Client: The target is a quercetin dioxygenase-like cupin family protein from Streptosporangiaceae: MRRSTLAEHGDGISLPGYRVESGGVSTLPPGQISHNRGPHTHPDPEIFLILSGTGRIHLDGEVSGFAAGDVLIVEAGEDHHLEAVTEVVTTWLHLEPAP

The starting nanobody, numbered sequentially along its chain, is: QWQLVESGGGLVQAGGSLRLSCTASGFTSRTRFIGWYRQTAGNEREWVAAIFRNGITAYADSVKGRFTISRDNAKNTVYLQMNSLKPEDTAVYYCAANVRSELNGMVTDYYWGQGTPVTVSS

Modelled complex:
């Protein structure tokens, strides 16, 4: 996982070799687990821009905290889910390979 | 209701080749990719290869250069050509479709076939 803050990305956010396929904004209530009922590894990367709240990200069996202002880049082959501690508002971007 | 049907698995000697097929029904505009996963006993399913909606392909490092995924849109079929097979490629191979959830686009859903066993003997 690549991790940074929104303040570091005034010139934009990218993952080399990938482009945004789809995206949106979601609100997770306190205690909500983002549901990815799929396998632990997958071909598509994801970007989360945490707009408000605090929570935990579970990645390949490791757990770390996140808060508003965090940028979380989950790379291809990494397994993850988000867990809201407070109400969390986040963007989510599904990526796909680019030519 | 999604239905995916795999075929083409079997026993092959190391260095050999197999071609797996996955015929999908229920395919929609919400499908993000169709791909192949594999599972060995006691382990979780591992991503192998995928073909995205736009036709671009991606591969796990362990199979890159040996496996090729392709799609025949007229037959709603995705293929996995497996060349230069190794004993460590022995697994049950599953076809999967990854689909955006209607209720929460942040979450995706996976639909799976029954699996087709591949055994690579030394």

Consultant: Every structure here, like every gain, loss or lack of change, is computed rather than measured.

Client: What does A58S in CDR2 do?

Consultant: Predicted binding is essentially unchanged. Ala58 has no lasting contact with the target, and serine only grazes target Pro43, so its hydroxyl seems to add little. The starting design remains the incumbent, the best so far and the basis for the next mutation.

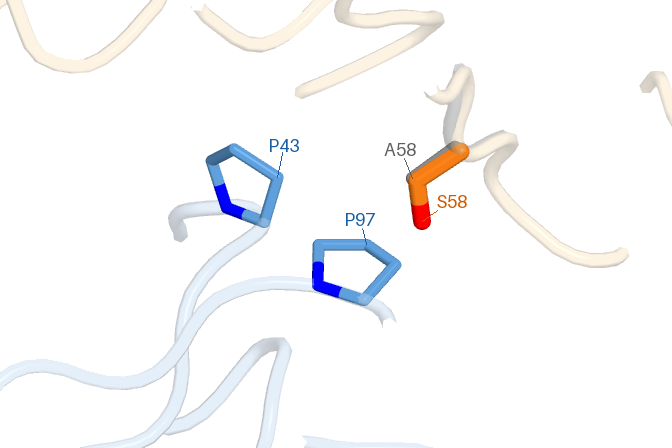
A58S near target Pro43 and Pro97, with the old side chain in gray, the new one in orange and target residues in blue. In every panel, a dashed line is a polar contact in that particular model; only those that persist from model to model count as bonds in the text.

Client: And G105P in CDR3?

Consultant: Predicted affinity stays about level, so Gly105 is kept. Its backbone hydrogen bond to target His94 disappears with proline, which has no backbone NH and makes no stable contact. The contacts do not explain why that loss is tolerated.

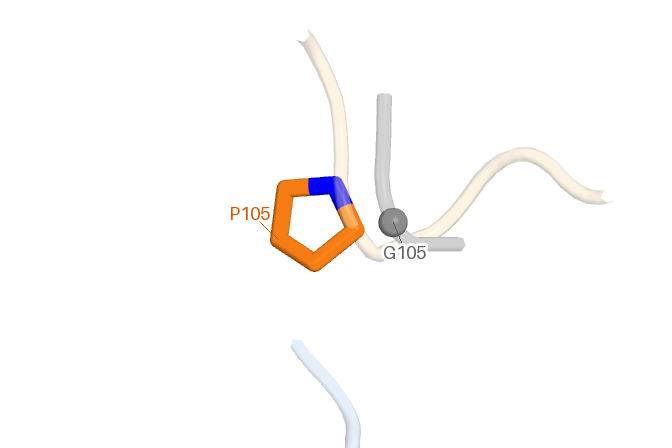
G105P, with the old binder laid onto the new pose and no target residue near enough to draw.

Client: How about N54S in CDR2 with V107E and Y110W in CDR3?

Consultant: The modelled interface improves, and this becomes the incumbent. Val107 only brushed target His35 and Asn36, whereas Glu107 hydrogen-bonds to the His35 backbone. Trp110 keeps tyrosine's packing against target Gly38 and Pro39 and reaches His42, which binder Trp47 lets go. Position 54 stays in marginal contact. The new bond and larger ring may both help, but neither is tested alone.

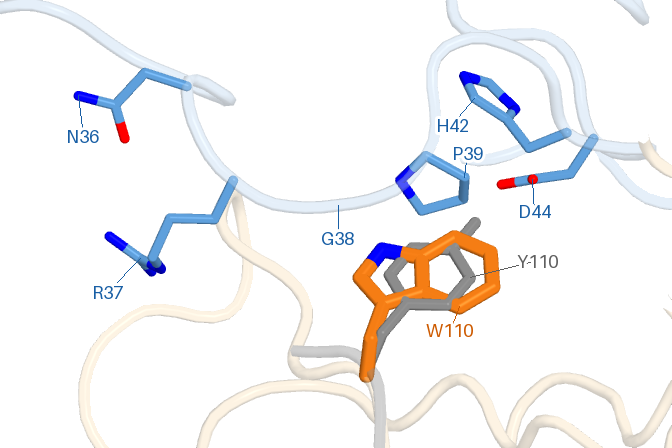
Y110W with target Gly38, Pro39, His42 and their neighbors.

Client: What happens with R32H in CDR1 and M106Y in CDR3?

Consultant: Predicted binding is weaker, and the incumbent stays. Arg32 formed salt bridges with target Glu21 and Asp44. The shorter, mostly neutral histidine offers packing and hydrogen bonds instead, while binder Arg53 pairs with Glu21. Tyr106 still lies against target Leu28, Phe48 and Trp92 but lacks Met106's backbone hydrogen bond to His94. Either loss could be responsible.

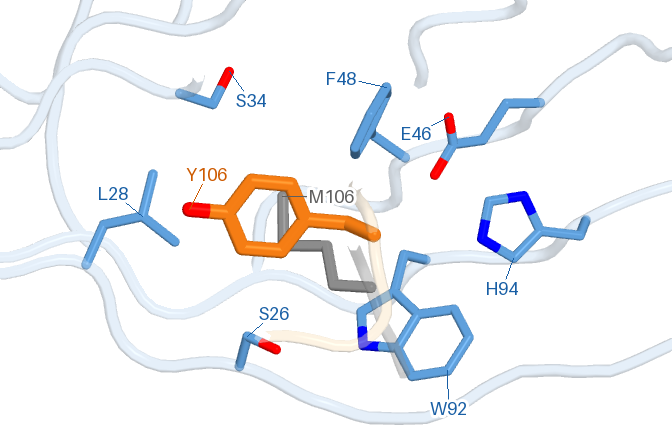
M106Y among target Ser26, Leu28, Ser34, Phe48, Trp92 and His94.

Client: What about F33V in CDR1 with R100N and M106I in CDR3?

Consultant: Predicted affinity is far lower, with no reliable binding arrangement, so none is kept. Phe33 rested on target Pro43 and Asp44, Arg100 paired with target Glu21, and Met106 occupied the hydrophobic patch around target Phe48. A ring, a charge and a flexible chain all go at once, so the cause is unresolved.

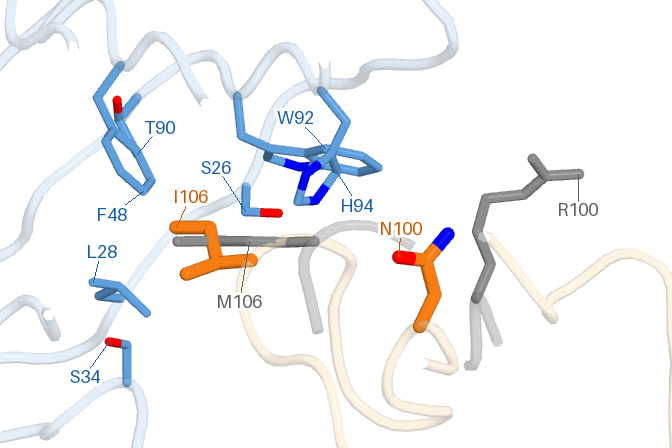
M106I and R100N, with target Leu28, Phe48, Trp92 and His94.

Client: And G105W, M106L and W110T, all in CDR3?

Consultant: The modelled interface deteriorates sharply, and the incumbent stands. The binder's placement is too uncertain to read new contacts. Tryptophan may crowd the spot where Gly105 bonded to target His94, branched leucine may fit the hydrophobic patch less well, and threonine probably covers less of target Gly38, Pro39 and His42.

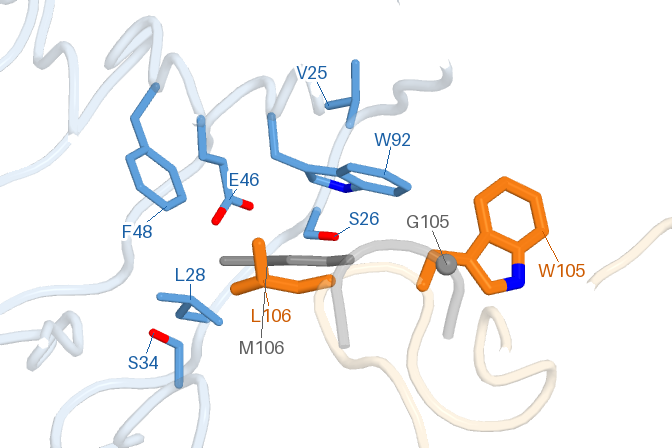
M106L and G105W, with target Val25, Ser26, Leu28, Phe48 and Trp92.

Client: What do F33R in CDR1 and F52R in CDR2 give?

Consultant: This design is predicted to bind far more weakly and is dropped. Both phenylalanines lay against target Pro43 and Asp44, with Phe52 also meeting Glu96 and Pro97. The arginines yield no dependable pose. Despite its acidic residues, this surface appears to favor aromatic packing over added positive charge.

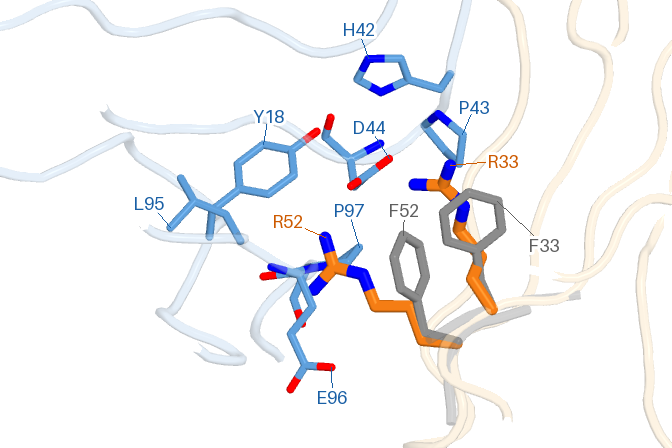
F52R and F33R laid onto the earlier design's pose, near target Pro43, Asp44, Glu96 and Pro97.

Client: How does F52H with R100Y fare?

Consultant: The pair is computed to be strongly unfavorable and is not kept. Histidine puts a smaller, more polar ring where Phe52 met target Pro43 and Pro97, and tyrosine cannot reproduce Arg100's salt bridge to target Glu21. No trustworthy complex emerges, and this design cannot separate the two effects.

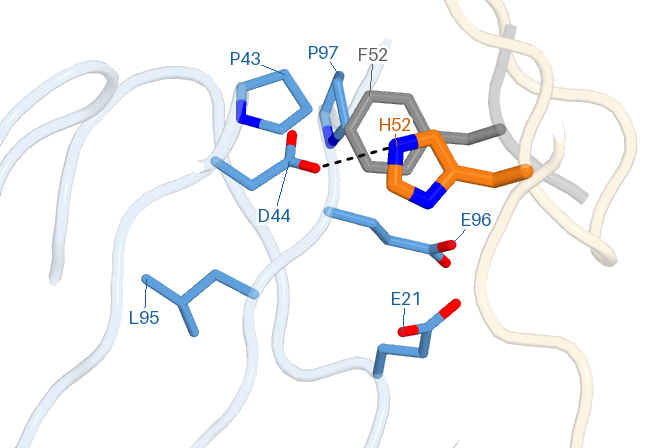
F52H with target Pro43, Asp44, Glu96 and Pro97.

Client: And S54N with W110D?

Consultant: Predicted binding is stronger, making this the incumbent. Ser54 only skimmed the target, while the restored Asn54 hydrogen-bonds to the backbone of target Pro97. Asp110 trades tryptophan's packing for a salt bridge with target Arg37 and a hydrogen bond to His40.

The framework adjusts too. Binder Tyr37 and Glu44 lose hydrogen bonds to target Thr41 and His40, respectively, and Glu44 comes near the like-charged target Asp60. The new polar contacts plausibly outweigh those costs, though the mutations' separate shares are unknown.

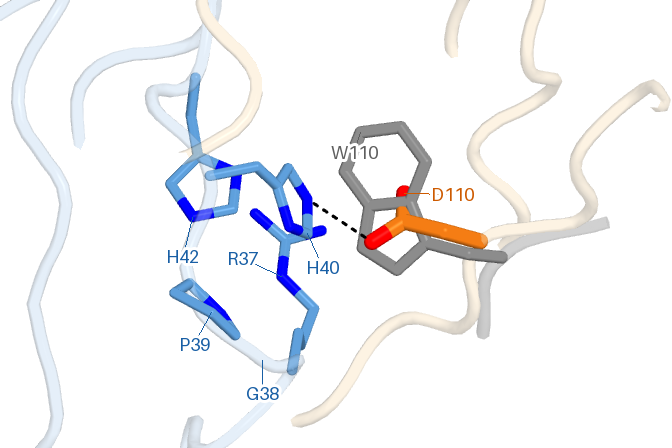
W110D with target Arg37, Gly38, Pro39, His40 and His42.

Client: What about R32N with M106Q?

Consultant: Predicted affinity is much lower, so the incumbent holds. The complex is too uncertain to describe. Neutral asparagine cannot replace Arg32's salt bridges to target Glu21 and Asp44. Glutamine is about as long as methionine but would bring a polar amide to target Leu28, Phe48 and Trp92. Both are plausible penalties.

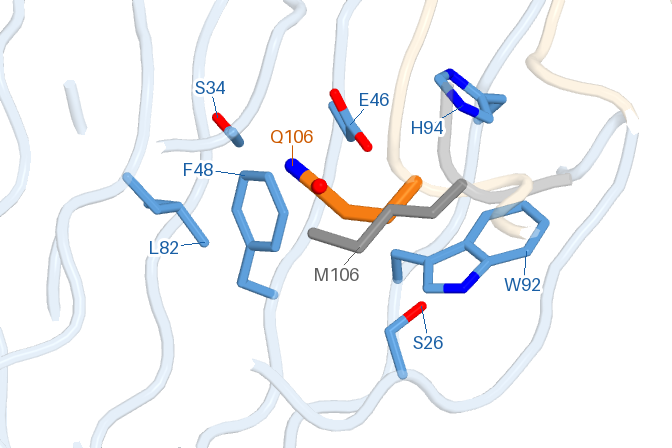
M106Q with target Phe48, Leu82, Trp92 and His94.

Client: What does F33A do alone?

Consultant: The modelled interface deteriorates greatly, and Phe33 stays. Alanine still touches target Pro43 but no longer reaches Asp44, and binder Arg32 loses its salt bridge to that same aspartate. New packing elsewhere does not compensate. This isolates Phe33 as important, perhaps because its ring both covers the target and supports the neighboring charge pair.

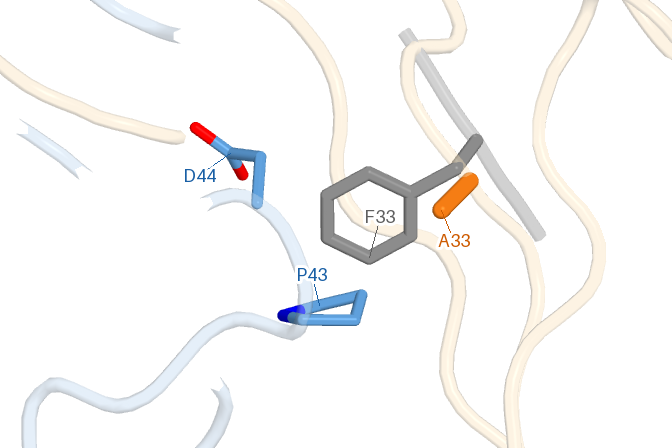
F33A beside target Pro43 and Asp44.

Client: And F33R together with F52V and I56F in CDR2?

Consultant: Predicted binding is far weaker, with no credible placement, and all three are discarded. Both rings that lay on target Pro43 and Asp44 are gone, while a bulkier residue replaces Ile56 along target Pro97, Ala98 and Pro99. Given F33A, losing Phe33 might suffice, but the others may contribute.

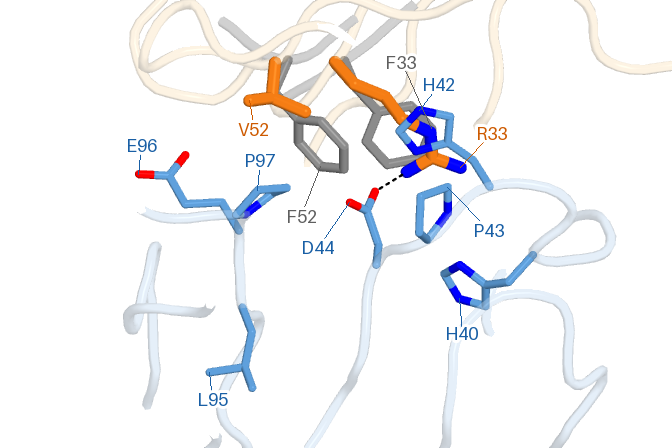
F52V and F33R, with target His42, Pro43, Asp44, Glu96 and Pro97.

Client: How about S101N in CDR3?

Consultant: It is computed to be roughly neutral, leaving the incumbent in place. Neither serine nor asparagine makes a persistent target contact, which is consistent with so little change.

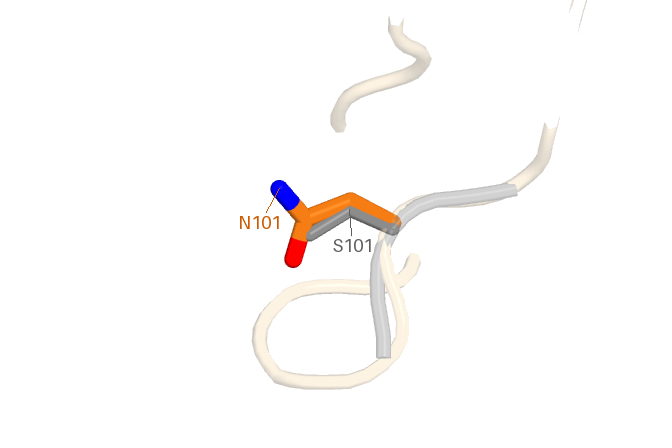
S101N, with no target residue close enough to draw.

Client: What happens with R100P?

Consultant: The design is predicted to bind more tightly and becomes the incumbent. Arg100's salt bridge to target Glu21 goes, and proline makes no stable contact, but binder Arg32 now packs against Glu21 as well as pairing with it. Proline may steady CDR3, or removing a second arginine may let Arg32 settle. The contacts alone do not establish the reason.

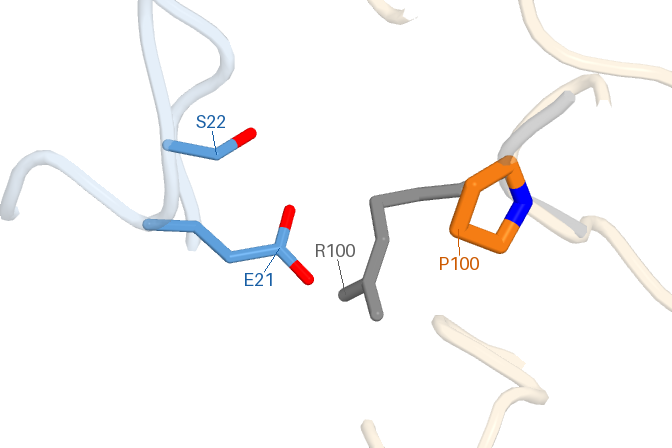
R100P with target Glu21 and Ser22.

Client: And N98V, M106F and D110W in CDR3?

Consultant: That combination is computed to be highly unfavorable, so the incumbent remains. No reliable pose is available. Asn98 only grazed target Arg37, but Asp110 formed a salt bridge with it, which tryptophan cannot. Rigid phenylalanine may also suit the hydrophobic patch less well than Met106. An earlier incumbent carried Trp110, so that mutation alone seems unlikely to explain the whole decline.

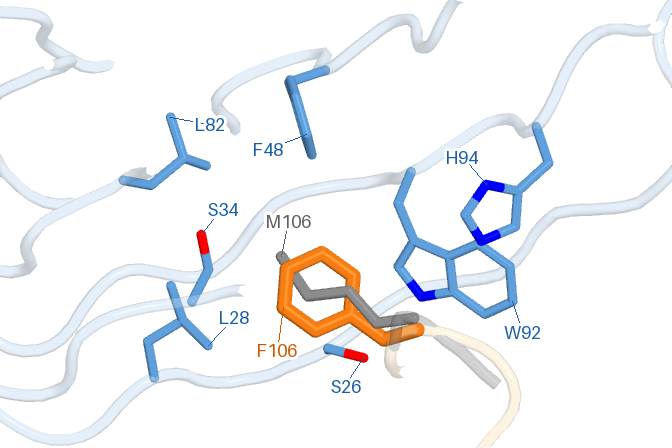
M106F with target Leu28, Phe48, Leu82, Trp92 and His94.

Client: What about N54H, I56T and D110T?

Consultant: Predicted affinity is far lower, and none is carried forward. His54 loses asparagine's hydrogen bond to the target Pro97 backbone. Thr56 makes such a bond itself but gives up isoleucine's contact with target Ala98. Thr110 rests on target Pro39, losing the links to Arg37 and His40. Binder Tyr37 and Glu44 regain their earlier hydrogen bonds, apparently too little to offset the combined losses.

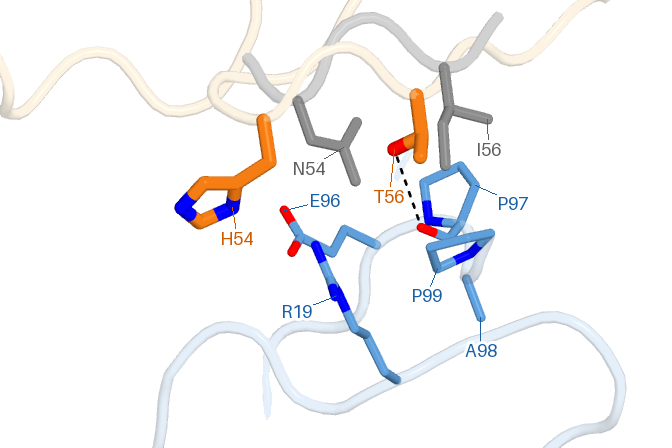
I56T and N54H, with target Arg19, Glu96, Pro97, Ala98 and Pro99.

Client: Which design is best overall?

Consultant: The incumbent that gained R100P. It differs from the start by R100P, V107E and Y110D. Its predicted binding is far stronger than the starting design's, with moderate confidence in the modelled interface. Its sequence is: QWQLVESGGGLVQAGGSLRLSCTASGFTSRTRFIGWYRQTAGNEREWVAAIFRNGITAYADSVKGRFTISRDNAKNTVYLQMNSLKPEDTAVYYCAANVPSELNGMETDDYWGQGTPVTVSS

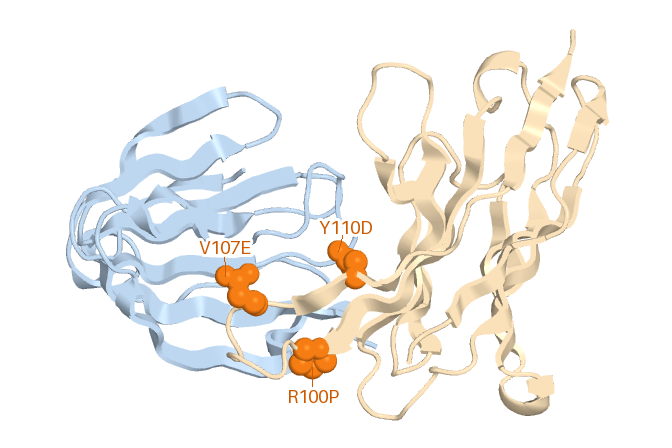
The final complex, with the target in pale blue, the binder in pale orange and side chains that differ from the start as orange spheres.

Client: What does this target want from a binder?

Consultant: The predictions favor aromatic rings at binder positions 33 and 52 against target Pro43 and Asp44, with the clearest evidence for Phe33. They also favor matched charges: binder Arg32 with target Glu21 and Asp44, and binder Asp110 with target Arg37. Flexible, hydrophobic Met106 suits target Leu28, Phe48 and Trp92, and Ile56 lies along the target's C-terminal residues. Binder Asn54 and Glu107 supply hydrogen bonds to the target backbone, while framework Trp47 packs around target His42 and Pro43. Proline is preferred to arginine at binder position 100, and positions 58, 101 and 105 tolerate the single mutations tried.

The predictions argue against stripping the rings from 33 and 52, neutralizing 32 or 110, or putting branched, aromatic or polar residues at 106. Apart from F33A, those warnings come from combined mutations, so each individual position's share remains an inference.